Engineer: A glutamate on one helix of our target, shikimate kinase from a Planctomycetales bacterium, meets both a helix and a loop of the starting minibinder.

The target sequence is: MHLYLMGYRGSGKSSVGRMLAHQLDRPLVDTDEAIEKAAKQSISQIFATEGEAGFRDREQVAIATVAAIREPCVIALGGGAILRPANRQAIRQSGHVVWLQGSPEYLFARIQGDATTAARRPNLSPGGGYSEVVEILAVREPLYRQLAEKTIATDPKTPDEIAAEIAAWVNSKL

The starting binder is: MPERIKELIREFKESSDEELRLIIEALKEQKEARAKGKPGYFSEEELQELIDAFREIIARRKR

Here is the predicted structure of the unmutated complex.
Amino acid sequence: MHLYLMGYRGSGKSSVGRMLAHQLDRPLVDTDEAIEKAAKQSISQIFATEGEAGFRDREQVAIATVAAIREPCVIALGGGAILRPANRQAIRQSGHVVWLQGSPEYLFARIQGDATTAARRPNLSPGGGYSEVVEILAVREPLYRQLAEKTIATDPKTPDEIAAEIAAWVNSKL
Amino acid sequence: MPERIKELIREFKESSDEELRLIIEALKEQKEARAKGKPGYFSEEELQELIDAFREIIARRKR
């Protein structure tokens, strides 16, 4: 069974995922990186040439591929990876799901400070980026709640603290 | 209709009635804020389109 990390942009999935993969001695797979590697393009380039629909199609393929991996992995999901029902089903059937929950304020601050996230997602609106986080997050949260087996409040914890909580939770399920 | 709105409708159309009702409540709160002049990411019209689309999905499941 895989261990999936989900959450909105800025929730720390990659950082927490790296630490958790090390602690559990499992491979780390980042679905955004897998998409970029398979396409030989950045996510920004995919959006520019194929639009969001093209990106979501590639994301669905990437999730189906990682879900089929037999070796248990830690999987860092892209922020929109759980939007399609097919993706939620593949994830649910292949692993345990942890939601890295953050307040809109906390998430927005991390998005602005994260050069990697900014490079991948060029469409954050000037002056309106906070309201985008608030309003998109509110629409997505019911899906996060329904899919999550465990919710970790990330404010103001470090990636190390979050990884330790997840590792303790995973060990308690054994 | 903007593509981001169409995508949200497509992505949530298979959500449970319970999930859709929670989403509708969140959208109604945002729409009330827009009606009072608070700026936001979605316009009042876009919020109503989302609410109507999700209500119709629930309604069709009862037919």

Analyst: That is target E135, near a hydrophobic patch formed by target L83, V139, P142 and L143. All structures and binding effects here are predictions, not experimental findings.

Engineer: Each candidate mutates the current lead, initially the starting binder. Might G40N be expected to bind more poorly?

Analyst: Yes, much poorer binding is expected. Loop residue G40 only grazes target S131 and E135, and with asparagine no reliable bound arrangement emerges. The loop may need glycine's small size or backbone freedom.

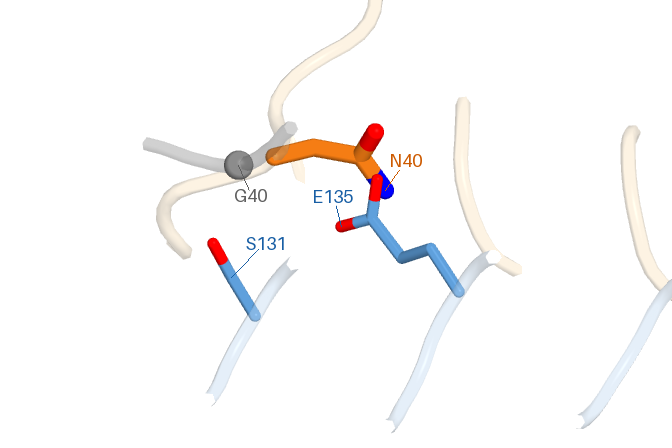
G40N overlaid on the earlier pose near target S131 and E135, with the old residue gray, the new orange and the target's blue. Here and below, any dashes link polar atoms that lie close in one sampled model; some don't hold up in repeat predictions, and the text doesn't count them.

Engineer: Is E11D with E14D and Y41V a gain or a loss?

Analyst: A large predicted loss, with no convincing complex. In the lead, binder E11 rests on target L83, E14 on target P85, and Y41 across target S131, E132, E135 and I136. All three replacements are shorter and may fall out of reach.

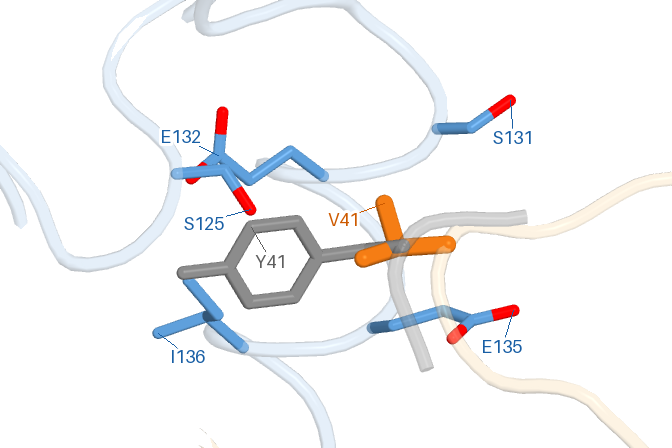
Y41V near target S131, E132, E135 and I136.

Engineer: If E11M, E19D and F42L were made, would binding suffer?

Analyst: Yes, severely in the model, which cannot place the binder with confidence. The original residues touch target L83, L143, and E135 with I136, respectively. Three parts of the interface change together, so none can be singled out.

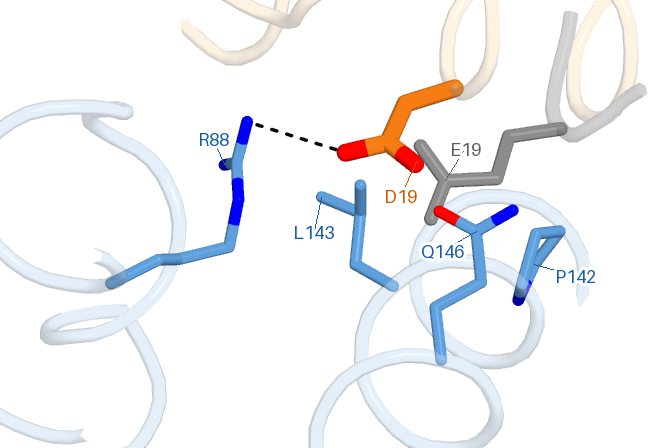
E19D near target R88, P142, L143 and Q146.

Engineer: Might L8A with E11K and E14Q weaken binding?

Analyst: Yes, far weaker binding is expected, and the placement is uncertain. Binder L8 only brushes target V139, but may support its own helix. Replacing the glutamates beside target L83 and P85 also removes negative charge near target arginines, another possible cost.

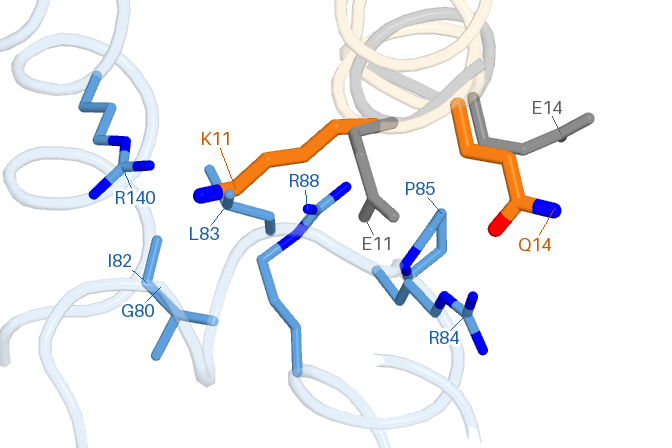
E11K and E14Q overlaid on the earlier pose near target L83, R84, P85 and R88.

Engineer: Do you see E19F with Q30N as a gain or a loss?

Analyst: Seemingly a heavy loss, with no dependable complex predicted. On the binder's second helix, E19 lies against target L143, while Q30 hydrogen-bonds to the backbone of target E135. Phenylalanine may crowd the first site, or asparagine fall short of the second.

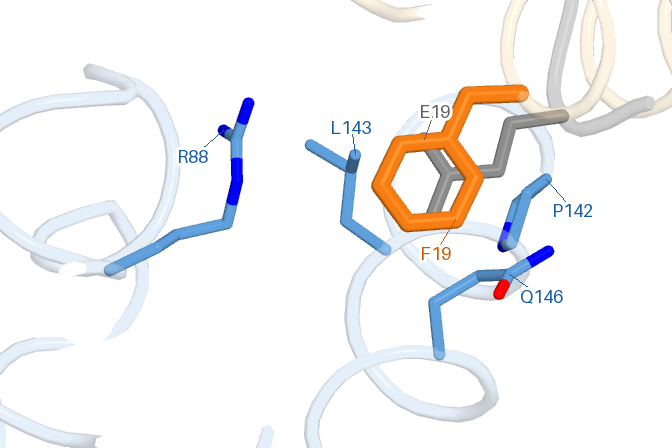
E19F near target R88, P142, L143 and Q146.

Engineer: Would binding suffer with Y41R?

Analyst: Yes, it is predicted to suffer badly. The loop tyrosine covers four target residues, and its backbone hydrogen-bonds to target E135, whereas the arginine candidate finds no settled position. Despite the nearby target glutamates, a flat ring apparently suits this surface better than a flexible positive side chain.

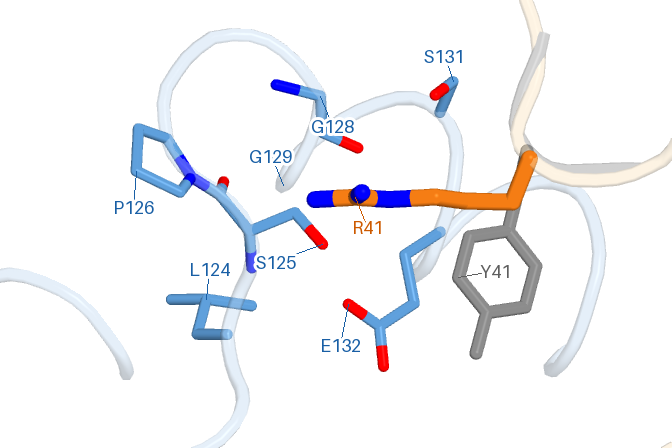
Y41R overlaid on the earlier pose near target S125, S131 and E132.

Engineer: Might Q30F be expected to bind more poorly?

Analyst: No; it is expected to bind better, and becomes the current lead. The hydrogen bond to the backbone of target E135 goes, but the ring still lies against that residue and reaches target A138. Covering more of the helix with a nonpolar face probably outweighs the lost bond.

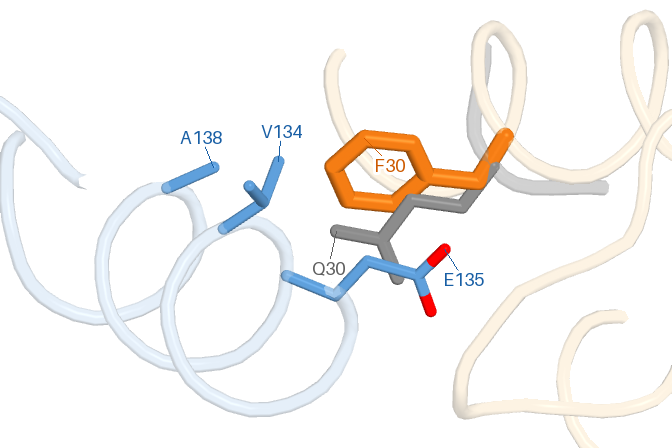
Q30F near target V134, E135 and A138.

Engineer: Is E7Q with A33K a gain or a loss?

Analyst: Seemingly neither; the prediction is a wash, so the lead stands. On the binder's first helix, glutamine replaces a like-charge encounter with target E52 by a hydrogen bond and packing. Position 33 has no lasting target contact either way. The contacts don't explain the lack of benefit.

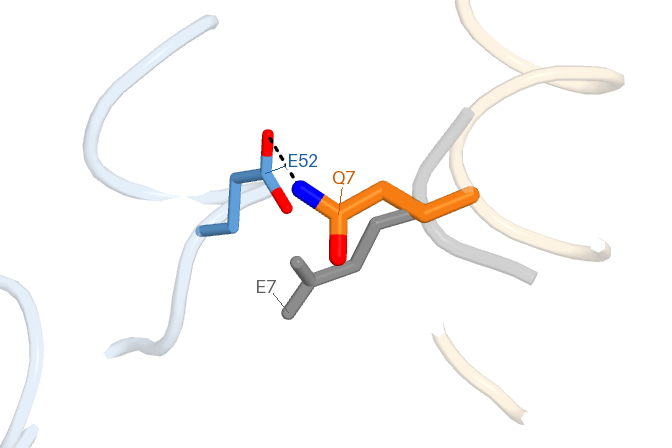
E7Q beside target E52.

Engineer: If F12L were made, would binding suffer?

Analyst: No, modelled binding holds steady, and the lead is unchanged. Binder F12 nestles against target L83, V139, R140 and L143, while leucine only skims the three hydrophobic ones. The ring's broader contact seems dispensable.

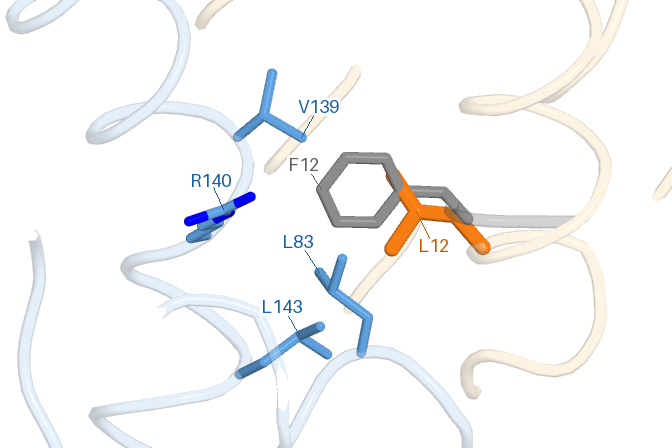
F12L near target L83, V139, R140 and L143.

Engineer: Might F30Y with Y41M bind more poorly?

Analyst: Yes, far poorer binding is expected, without a trustworthy bound structure. One mutation adds a hydroxyl to the ring against target E135 and A138. The other removes the loop ring, at a residue whose backbone bonds to target S131 and E135. Earlier results cast suspicion on Y41M, but it is not isolated here.

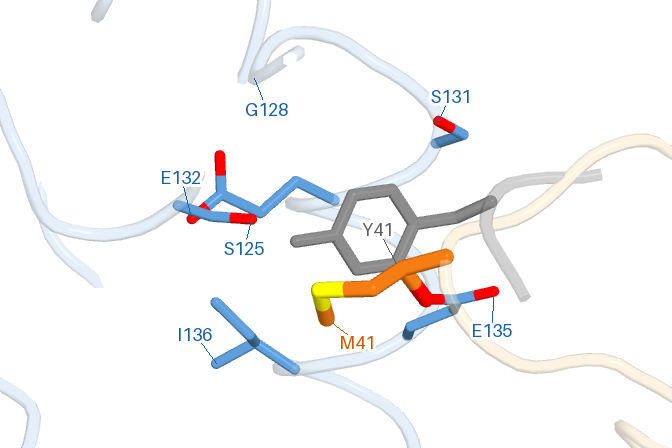
Y41M near target S131, E132, E135 and I136.

Engineer: Would you call E19W a gain or a loss?

Analyst: A large computed loss. In the current lead, E19 forms a salt bridge with target R88 and touches target L143; with tryptophan, no clear binding mode appears. Lost charge pairing and excess bulk are both plausible causes.

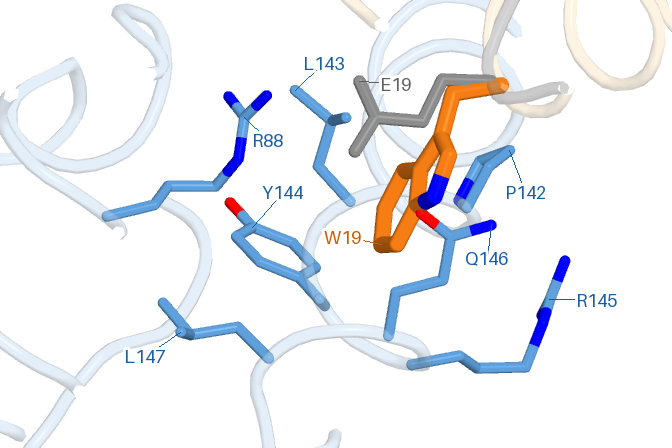
E19W overlaid on the earlier pose near target R88, P142, L143 and Q146.

Engineer: With F12L, S15N and R55E together, would binding suffer?

Analyst: No, predicted binding actually improves, and all three carry forward. Loop residue S15 hardly reaches target L143, whereas asparagine hydrogen-bonds to target R88 and the backbone of target L83, and lies against target P85 and L143. Binder L12 keeps only target L83, and position 55 stays off the interface. Elsewhere, binder E11 gains a salt bridge with target R56, while binder I23 loses its packing against target V139. Asparagine's amide, both donor and acceptor, is a plausible contributor, though no candidate isolates it.

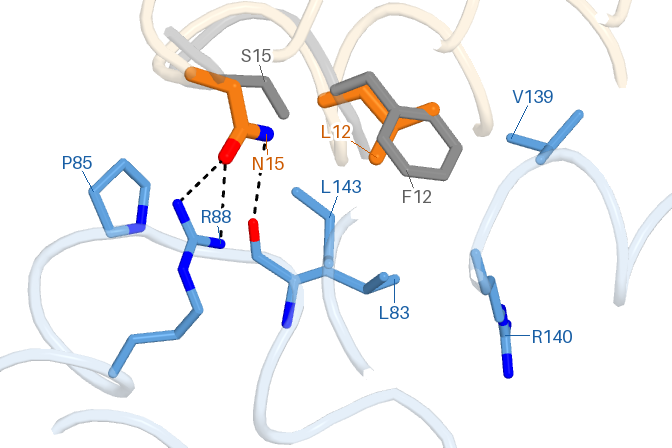
F12L and S15N near target L83, P85, R88 and L143.

Engineer: Might L22I be expected to weaken binding?

Analyst: Yes, weaker binding is expected. Both side chains reach target P142 from the second helix, and binder E19 even gains contact with target Q146, so the contacts offer no explanation. Isoleucine's branching near the backbone may suit the helix less.

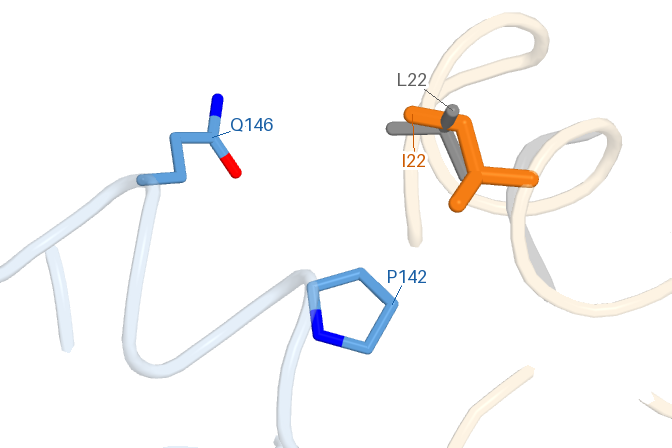
L22I near target P142 and Q146.

Engineer: Is E7Q with K62N a gain or a loss, in your view?

Analyst: A predicted gain, and both join the lead. Glutamine stays against target E52 without the like charge, while position 62 has no stable target contact before or after. Relieved repulsion is plausible, but E7Q gives no gain alongside A33K, so the credit is uncertain.

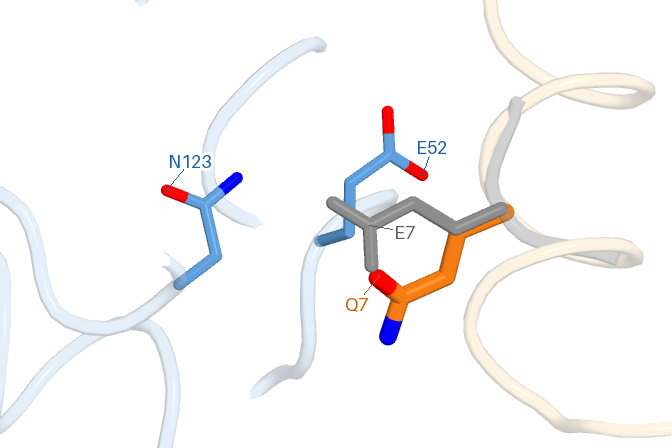
E7Q near target E52 and N123.

Engineer: If I23M were made, would binding suffer?

Analyst: Yes, it is predicted to suffer. On the second helix, I23 scarcely meets target V139, while methionine presses against target V139 and L143. More contact is not automatically better; perhaps the flexible chain costs more to order or supports the binder's fold less well.

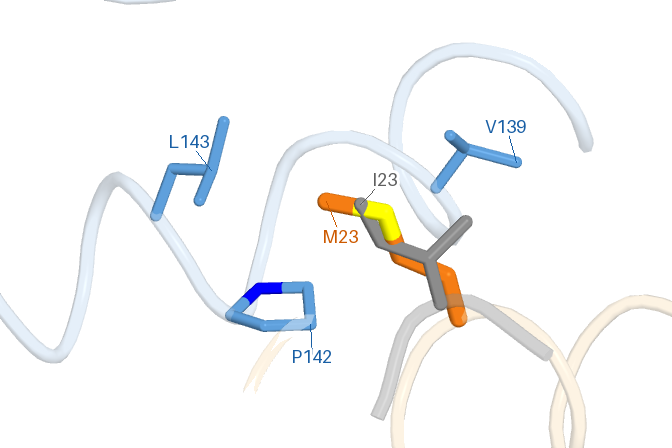
I23M near target V139, P142 and L143.

Engineer: Might Q7Y with E11N bind more poorly?

Analyst: Yes, poorer binding is expected. Tyrosine keeps the contact with target E52. Asparagine touches target R56 and hydrogen-bonds to target R84, but gives up the R56 salt bridge and contacts with target E52 and L83. Binder N15 also loses target L143. The missing charge pair may matter, though either mutation could be responsible.

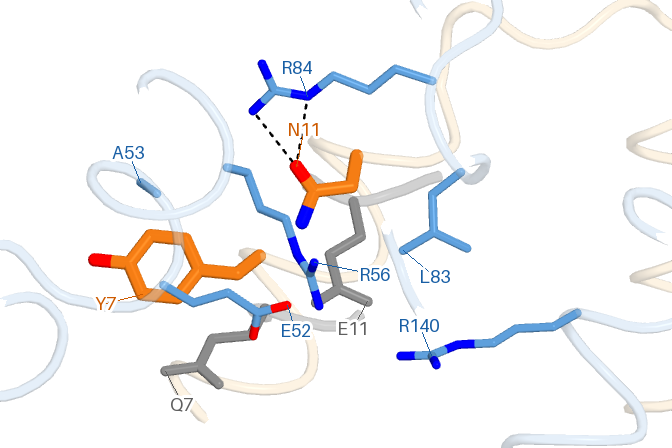
Q7Y and E11N near target E52, R56, L83 and R84.

Engineer: Would L50I be a gain or a loss?

Analyst: Seemingly a gain in the model, so it is kept. Neither side chain at this third-helix position makes sustained contact with the target. The contacts leave the result unexplained, though the binder's internal packing might shift.

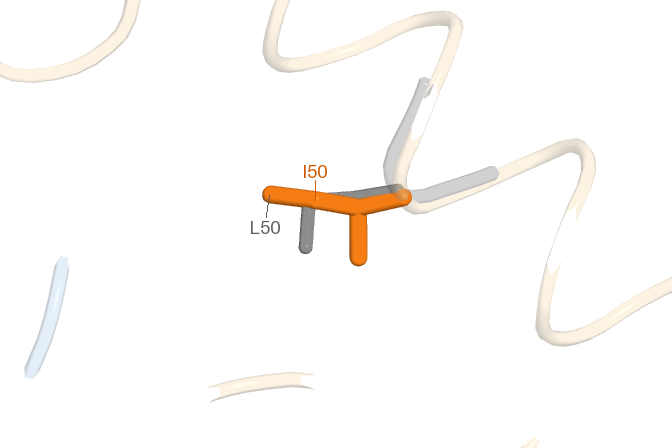
L50I, with no target residue close enough to draw.

Engineer: Would binding suffer with G40L?

Analyst: Yes, predicted binding falls sharply. Where glycine grazes target S131 and E135, leucine leans on E135, and binder L27 gains contact with target V139. However, binder R34 loses its salt bridge to target E135. As with asparagine, adding a side chain may distort this loop.

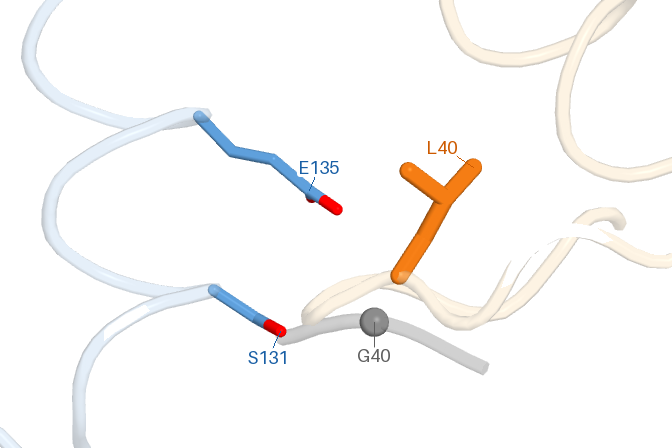
G40L near target S131 and E135.

Engineer: Which design comes out best overall?

Analyst: The one carrying E7Q, F12L, S15N, Q30F, L50I, R55E and K62N. It is predicted to bind far better than the start, with a confidently modelled interface.

Its sequence is: MPERIKQLIRELKENSDEELRLIIEALKEFKEARAKGKPGYFSEEELQEIIDAFEEIIARRNR

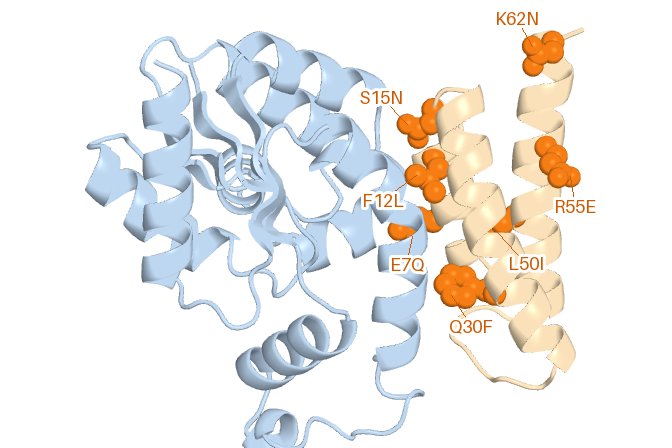
The final complex, with the target pale blue, the binder pale orange and side chains that differ from the start as orange spheres.

Engineer: What does this target want from a binder?

Analyst: The predictions favor surrounding target E135 with aromatic rings at binder positions 30, 41 and 42, backbone hydrogen bonds from the loop, and a positive partner in binder R34, with glycine kept at 40. They favor glutamates at binder 11 and 19 to pair with target R56 and R88, and leucine at 22 against target P142. Binder position 12 accepts leucine or phenylalanine against target L83. Neutral amides also appear suitable at binder 7, beside target E52, and at 15, between target L83 and R88, although both arrive with other mutations.

The predictions argue against adding a side chain at binder 40, removing the ring at 41, placing bulky aromatics at 19, or assuming that similar hydrophobic residues are interchangeable at 22 and 23.